Interviewer: A tryptophan sits in one of the target's loops, two residues before an aspartate. What surrounds it, and what are we starting from?

The target is a polymerase beta nucleotidyltransferase domain-containing protein from the Patescibacteria group, possibly a single domain of it: MVIKKTTTELAKKFVRDYITYLKKDKKVPIKKAYLFGSYVSNKQRNWSDIDVAIVSDKFKGKVDPYEYLWLNLRDIDVQRGIEPVGFHPKDFINQDPLAWEIKQNGIAIKFDR

The starting binder is an antibody Fv: VH: QVQLLESGAVLARPGTSVKISCKASGFKLRAHNMHWVKQRPGQGLEWIGGNNAARGISMYDPKFQGRVTITADTSTSTVFMELSSLRSEDTAVYYCARKFLSTLDYWGQGTLVTVSS VL: DIQMTQSPSSLSASVGDRVTITCKASQDIGNTLSWYQQKPEKAPKSLIYYARVLQDGVPSRFSGSGSGTDYTLTISSLQPEDFATYYCLQTGFLPFTFGGGTKVEIK

Predicted complex (target, then binder):
Amino acid sequence: MVIKKTTTELAKKFVRDYITYLKKDKKVPIKKAYLFGSYVSNKQRNWSDIDVAIVSDKFKGKVDPYEYLWLNLRDIDVQRGIEPVGFHPKDFINQDPLAWEIKQNGIAIKFDR
Amino acid sequence: QVQLLESGAVLARPGTSVKISCKASGFKLRAHNMHWVKQRPGQGLEWIGGNNAARGISMYDPKFQGRVTITADTSTSTVFMELSSLRSEDTAVYYCARKFLSTLDYWGQGTLVTVSS
Amino acid sequence: DIQMTQSPSSLSASVGDRVTITCKASQDIGNTLSWYQQKPEKAPKSLIYYARVLQDGVPSRFSGSGSGTDYTLTISSLQPEDFATYYCLQTGFLPFTFGGGTKVEIK
Repeated sequence: MVIKKTTTELAKKFVRDYITYLKKDKKVPIKKAYLFGSYVSNKQRNWSDIDVAIVSDKFKGKVDPYEYLWLNLRDIDVQRGIEPVGFHPKDFINQDPLAWEIKQNGIAIKFDR
Repeated sequence: QVQLLESGAVLARPGTSVKISCKASGFKLRAHNMHWVKQRPGQGLEWIGGNNAARGISMYDPKFQGRVTITADTSTSTVFMELSSLRSEDTAVYYCARKFLSTLDYWGQGTLVTVSS
Repeated sequence: DIQMTQSPSSLSASVGDRVTITCKASQDIGNTLSWYQQKPEKAPKSLIYYARVLQDGVPSRFSGSGSGTDYTLTISSLQPEDFATYYCLQTGFLPFTFGGGTKVEIK
């Protein structure tokens, strides 16, 4: 049997690889991660950006989550189209409109702690 | 205080090249993808391509592939677009814009390129 | 390429009117839709992203709705400064594609 990966399944694979890199190489403690955007629809015909939300205690205080995640993208992450956004857990709440959108319409990504 | 400041208007002859610049301030160029958008006089908006400055990776609409080069210099916080083999239909305003998720959240003032025959 | 069909191409309205502009995508774009306002000889200004998330500083009379292929921008009570051309953009698939624009004119 030949297993055929979907666009969404390939995006999940790339996101898990990115998460593993952040956890193991950058020592980022990740509580939650979500895939959102066009890959949620599983109808990608051309490559598009992979929108990823990373929820981490690392984003407390002085660390700007967006700048940190973007500046630490590997060449392969950029080539895969990964576009990250980060939240401290206290900011990943329904009162934040983007956080609400991600929670309602995104796909939670399972990963090893 | 995000600002994108583009270079001045250009008058060019057909068959030549133009290189326009977009200087970013108020954010780190390496932390955002930057894009270029075309608007012909009295017409709508058309996406040209984008660039990741940290990794030096560019992407283009196939309609412009082979004639456009988008580059960045992070030391000067500047993005460039070079368009070659100019034609009359290349007469347009060219905007640089910063991408944030699904939107182009900040735009330059536009650079008018006029191609005269 | 994803075709973005924006309608109407123009409309006339009075201050205080409710205005509705639609964009239809040729396929599901996963809410990767944004809305822009452009005044003559000015750069576009971002209004809404992810179909319904209001950009900072944009008045609450602007709202976005829709999913899948059908998206709507609504201005609940048109103000004098809202007479402009409006565009949608999809960024879910390369190349990124704009709608054709909707010119909102004073009646």

Designer: That tryptophan is W47. The site also includes the acidic D49, D51 and E83, and helices carrying Y66, V78, L98 and E101. Nothing here is measured: the structures and all changes in binding come from a model. Numbering is sequential along each chain. Binder residues carry VH or VL, and unlabelled residues are the target's. Each design is compared with the baseline, the best so far.

Interviewer: Is VH H32Y, in CDR-H1, a gain-of-affinity mutation?

Designer: No, predicted affinity is about unchanged. Tyrosine rests against Y66 as histidine does, so either ring seems to serve. VH K28 loses its packing with E67, at no evident cost.

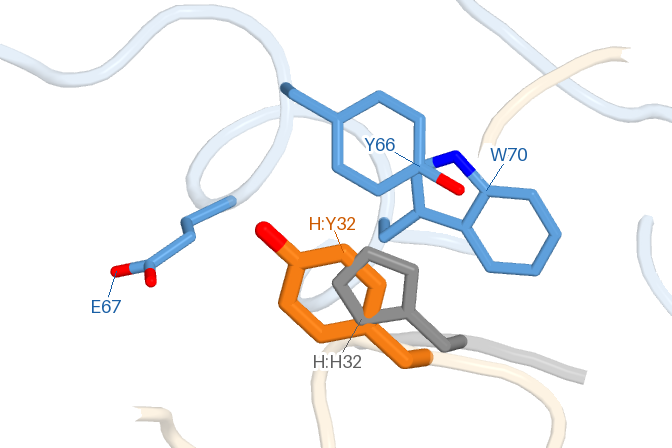
VH H32Y near Y66, E67 and W70, with the old side chain gray, the new one orange and target residues blue. Dashes in these pictures mark polar contacts in a single prediction; only those that persist from model to model count as bonds in the text.

Interviewer: Is VH I57L, in CDR-H2, likely to make the binder stickier?

Designer: No, it is expected to be about as sticky. Both isomers give V78 a hydrophobic partner. Farther away, VL G92 loses its backbone hydrogen bonds to S38 and S48, yet the design holds level.

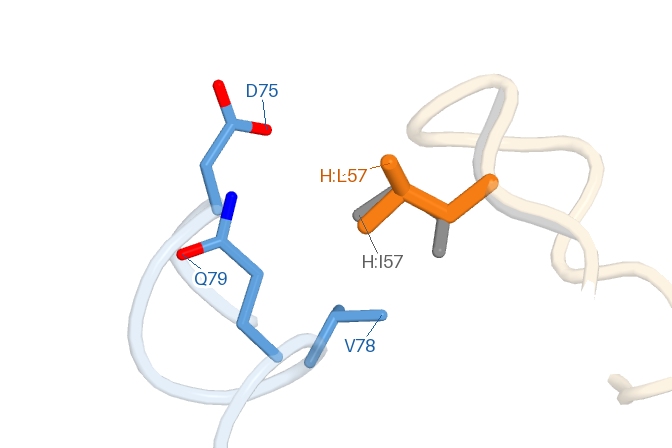
VH I57L beside D75, V78 and Q79.

Interviewer: Which way does binding move with VH K99Q and VH L101V in CDR-H3, plus VL Y50E in CDR-L2?

Designer: Sharply downward in the prediction, and the model cannot place the binder reliably. In the baseline, VH K99 forms salt bridges with D49 and E83, VH L101 touches L98, and VL Y50 covers F36, G37 and L98 while hydrogen-bonding to D51. Removing a positive charge and adding a negative one near these carboxylates is plausibly harmful, but the blame can't be divided.

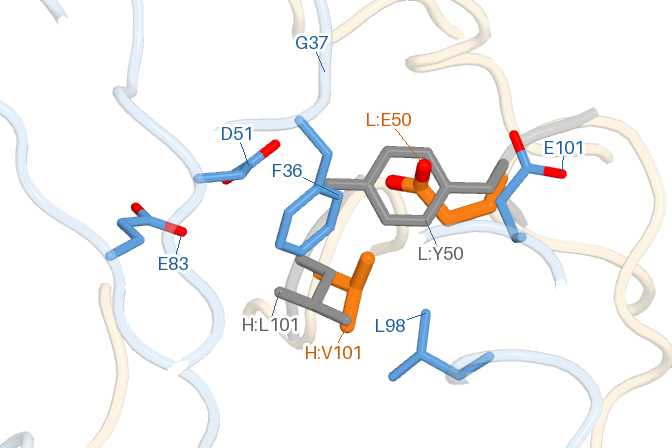
VL Y50E and VH L101V laid onto the baseline pose, with F36, D51, E83 and L98.

Interviewer: Does VL G92P, in CDR-L3, gain affinity?

Designer: No, it reduces predicted affinity. Glycine's backbone hydrogen-bonds to S38 and S48, whereas proline only grazes S38 and R45. Proline has no amide hydrogen and restricts the backbone, which may not suit this loop. VH contacts with E67, V78 and E83 also drop away.

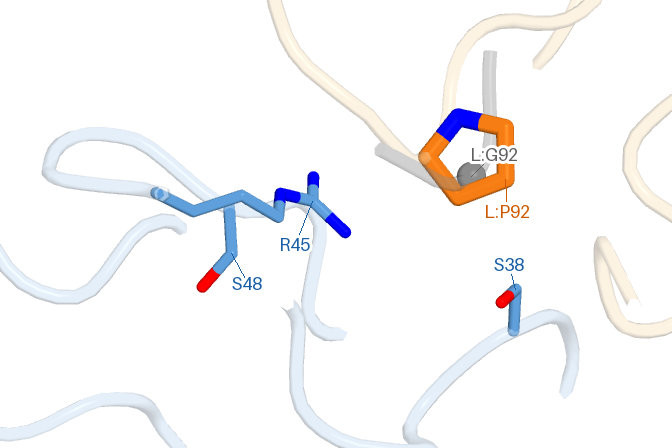
VL G92P among S38, R45 and S48.

Interviewer: Would VL Y50H with VL F93M, in CDR-L3, be stickier?

Designer: Likely unchanged, by the model. Histidine keeps only the F36 contact, and methionine leaves S38, K43 and Q44 for W47. VL L94 loses its backbone bond to W47, while VL T91 gains one to S48. Gains and losses may cancel.

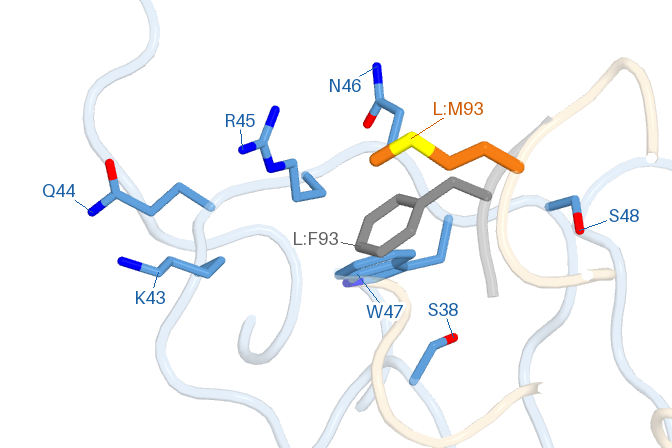
VL F93M with S38, K43, Q44 and W47.

Interviewer: What is the direction for VH K28R in CDR-H1, VL G30D in CDR-L1 and VL Y50R?

Designer: Downward: computed binding deteriorates. VH R28 trades a salt bridge with E67 for hydrogen bonds to the backbone of W70 and L73. VL D30, like the glycine, hardly reaches the target. VL R50 pairs with E101 but abandons F36, G37, L98 and D51. Losing that ring is a reasonable suspect, though it isn't isolated.

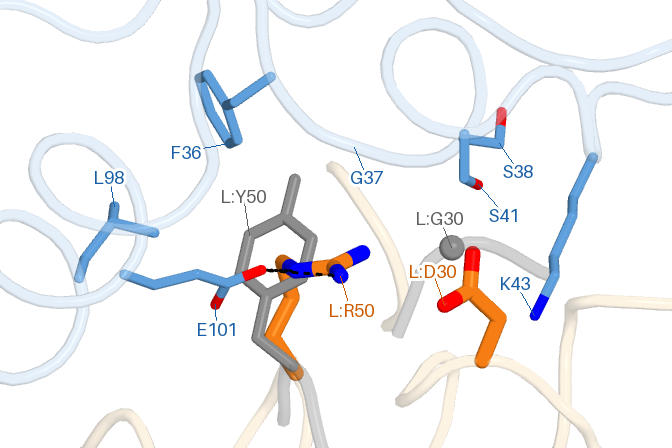
VL Y50R and VL G30D near F36, S38, L98 and E101.

Interviewer: Is VL R52N, in CDR-L2, a gain in affinity?

Designer: No, predicted affinity falls a long way. Arginine forms a salt bridge with E101, and the shorter, neutral asparagine manages only a hydrogen bond. With nothing else mutated, this suggests that E101 needs a positive partner here.

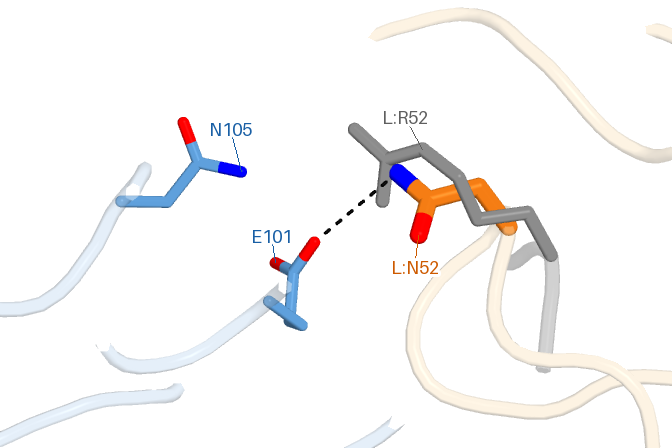
VL R52N facing E101 and N105.

Interviewer: Are VL R52K and neighboring VL V53F likely to add stickiness?

Designer: No, the prediction stays about level. Lysine preserves the E101 salt bridge, consistent with charge being what matters. Phenylalanine keeps valine's contact with P97 and adds L98, but VH L101 loses L98, so that surface may merely change hands. VL contacts with G37 and S38 also thin out.

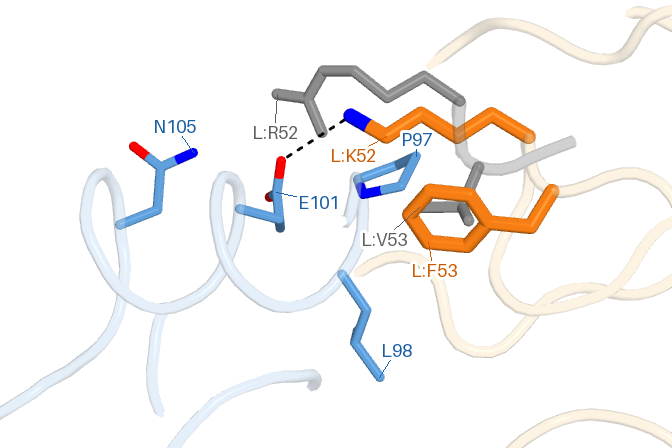
VL V53F and VL R52K with P97, L98 and E101.

Interviewer: And the direction for VL R52K with the framework mutation VL Y49H?

Designer: Modelled binding goes down. Lysine again bridges to E101. VL Y49 only brushes L98, and histidine makes no lasting contact. So small a change explains little. The tyrosine might support the neighboring loop, but neither mutation appears alone.

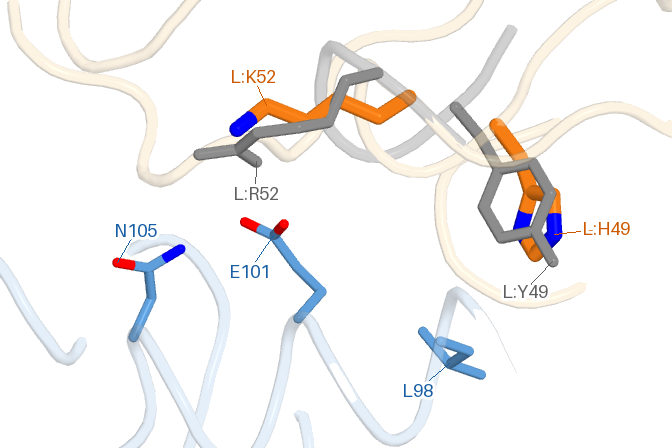
VL R52K and VL Y49H near L98, E101 and N105.

Interviewer: Does affinity rise with VL D28G, in CDR-L1?

Designer: No, computed affinity is much the same. Aspartate lies against S41, and glycine has no side chain to replace it. VL L94 also loses its backbone bond to W47. The S41 contact looks dispensable.

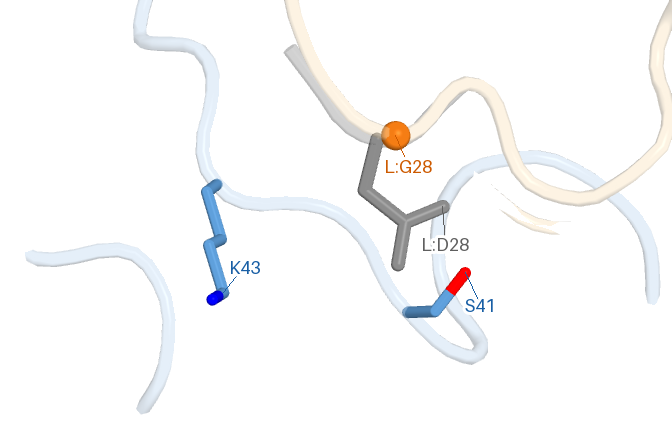
VL D28G beside S41 and K43.

Interviewer: Is VH H32Y together with VL Y50F likely to be stickier?

Designer: Yes, it is predicted to be stickier, and becomes the baseline. VH Y32 still meets Y66. VL F50 keeps the ring against F36, G37 and L98 but gives up the hydrogen bond to D51, and VH N33 loses its bond to E83. Since VH H32Y alone is neutral, the gain probably comes from VL Y50F or the pairing. A partly buried hydroxyl may cost more in lost water contacts than its bond repays.

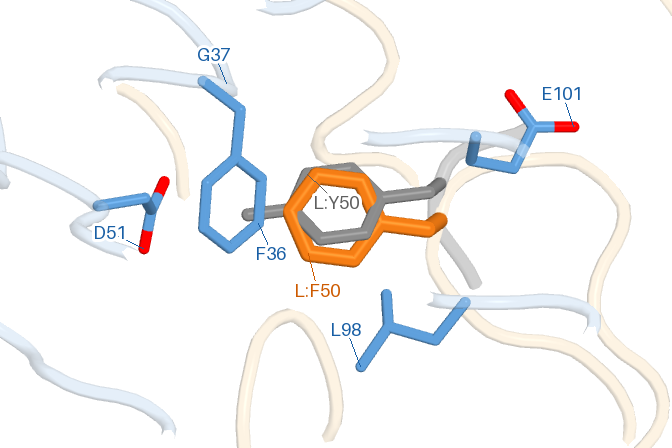
VL Y50F with F36, G37, D51 and L98.

Interviewer: Where does binding go with VL T32Y, in CDR-L1?

Designer: Steeply down, in the model. Tyrosine keeps threonine's contacts with G37 and S38 and adds a hydrogen bond to D51, but the whole binder shifts. VH A31 leaves L71, and VH N52 leaves V78. The ring seems too bulky for a spot so near the target's backbone.

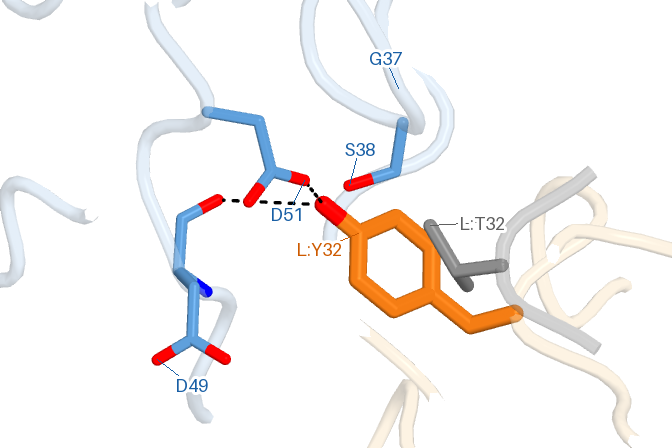
VL T32Y near G37, S38, D49 and D51.

Interviewer: Do VH I57L and VH L101Y bring a gain of affinity?

Designer: No, they lower predicted affinity. VH L57 still touches V78, and VH Y101 meets V85 and L98, as leucine does in this baseline. However, VH K99 loses its D49 bridge, VL F50 loses G37, and VL R52 lies less closely against E101. VH I57L is neutral on the starting design, so I suspect the larger tyrosine crowds its neighbors.

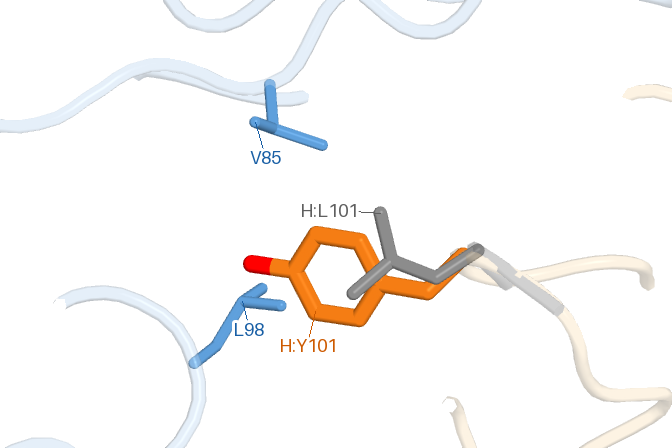
VH L101Y with V85 and L98.

Interviewer: Should VL L94Y, in CDR-L3, make the binder stickier?

Designer: Yes, the model expects so, and it joins the baseline. By this stage leucine only skims W47. Tyrosine makes a backbone-to-backbone hydrogen bond with W47, lies along W47, S48 and D49, and hydrogen-bonds to D49. A ring with a polar tip suits a loop that is both aromatic and acidic, apparently outweighing the loss of VH K99's bridge to D49.

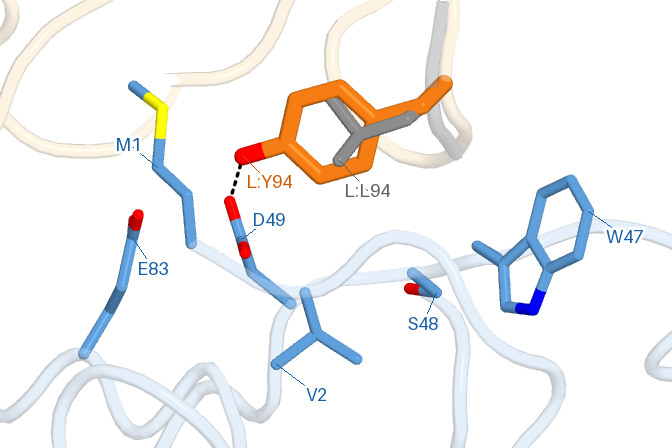
VL L94Y with W47, S48, D49 and E83.

Interviewer: Which direction for VH F100R and VH S102K in CDR-H3, with VL V53P?

Designer: Upward: predicted binding improves, and all three enter the baseline. VH R100 keeps phenylalanine's contact with Y66 and adds a salt bridge to D64. Serine has no stable contact, whereas VH K102 bridges to D49, D51 and E83. VL P53 touches P97, as valine does. VH K99 also regains D49, and VH Y32 hydrogen-bonds to E67. Matching the target's negative charge is the likeliest explanation, although no single mutation can claim the credit.

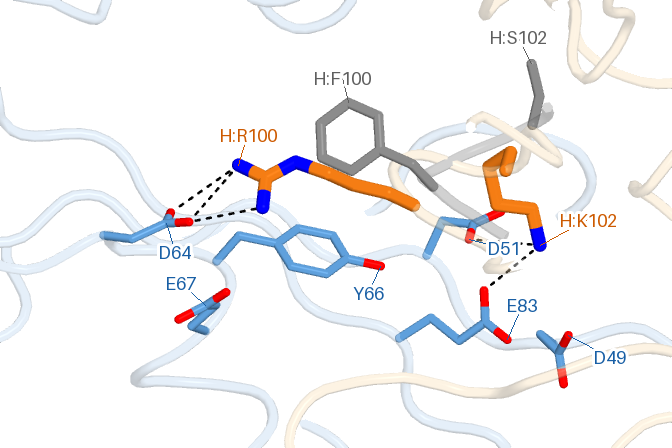
VH F100R and VH S102K with D49, D51, D64, Y66 and E83.

Interviewer: Is VL Y94K a gain-of-affinity mutation?

Designer: No, modelled affinity hardly moves, so tyrosine stays. Lysine gives up the W47 contacts and forms a salt bridge with D49, while VH K99 loses its own. VH M59 also leaves W47, and VL G92 swaps a backbone bond to S38 for one to D49. Engaging D49 by either route seems to work similarly.

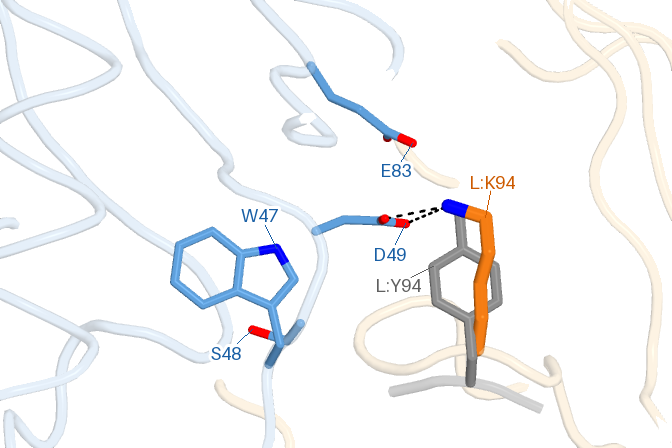
VL Y94K with W47, S48, D49 and E83.

Interviewer: Would VH R100E with VL F50L be any stickier?

Designer: No, it is predicted to be less sticky. Glutamate still touches Y66, but loses the D64 bridge and brings like charges together. Leucine only just reaches F36 and L98, where phenylalanine also covers G37 and E101. VH Y32 loses its bond to E67 too. Either mutation could account for the decline.

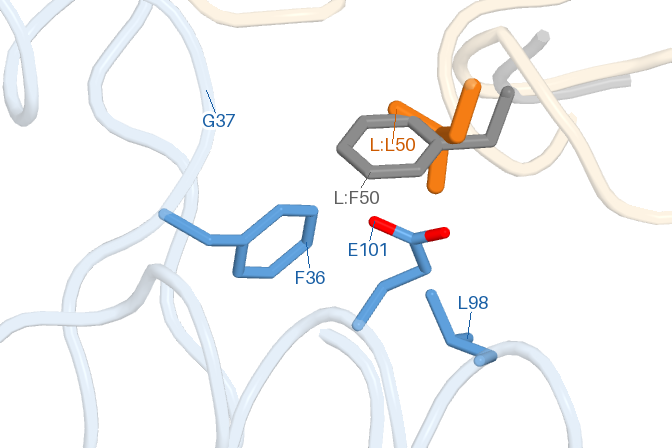
VL F50L with F36, G37, L98 and E101.

Interviewer: Does binding move either way with VL F93L?

Designer: No real change is predicted, and the baseline stands. Leucine keeps the contacts with N46 and S48 and drops S38, so an aromatic ring seems optional here.

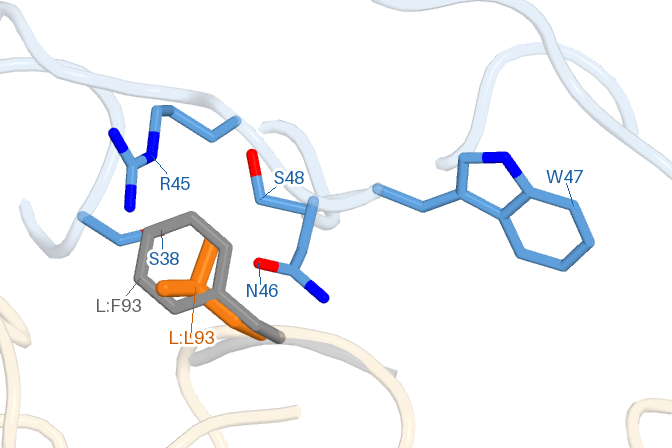
VL F93L near S38, N46, W47 and S48.

Interviewer: Which design comes out best overall?

Designer: The one carrying VH H32Y, F100R and S102K with VL Y50F, V53P and L94Y. Its predicted binding is far better than the starting design's, and its interface is modelled with confidence.

Its sequence is: VH: QVQLLESGAVLARPGTSVKISCKASGFKLRAYNMHWVKQRPGQGLEWIGGNNAARGISMYDPKFQGRVTITADTSTSTVFMELSSLRSEDTAVYYCARKRLKTLDYWGQGTLVTVSS VL: DIQMTQSPSSLSASVGDRVTITCKASQDIGNTLSWYQQKPEKAPKSLIYFARPLQDGVPSRFSGSGSGTDYTLTISSLQPEDFATYYCLQTGFYPFTFGGGTKVEIK

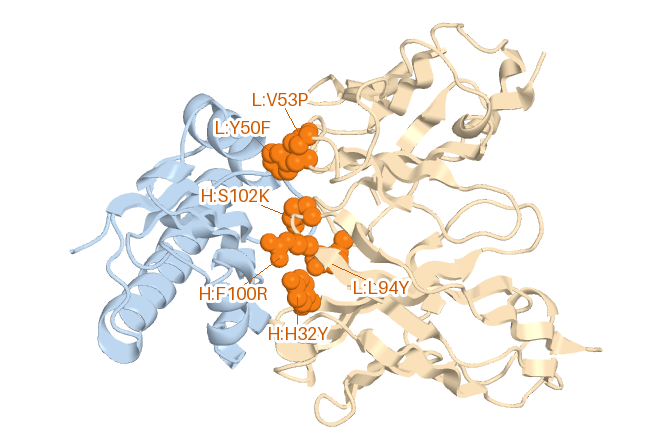
The final complex, with the target pale blue, the binder pale orange and side chains that differ from the start as orange spheres.

Interviewer: So what does this target want from a binder?

Designer: The predictions favor positive charge facing its acidic residues: lysines at VH 99 and 102 for D49, D51 and E83, arginine at VH 100 for D64, and arginine or perhaps lysine at VL 52 for E101. That last position has the most direct support, since the others change only in combinations.

They also favor phenylalanine at VL 50 over F36, G37 and L98, and tyrosine or lysine at VL 94 to engage D49, with tyrosine covering W47 as well. A ring at VH 32 meets Y66, and aliphatic residues at VH 57 and 101 meet V78 and V85. VL 28 and 93 appear tolerant.

They disfavor bulk at VL 32 and probably VH 101, proline at VL 92, and losing the charge at VL 52. Designs with a charged residue at VL 50, or without the positive charge at VH 99 or 100, also fare worse, though each carries other mutations. An added hydrogen bond is not expected to help if the side chain making it pushes the binder out of place.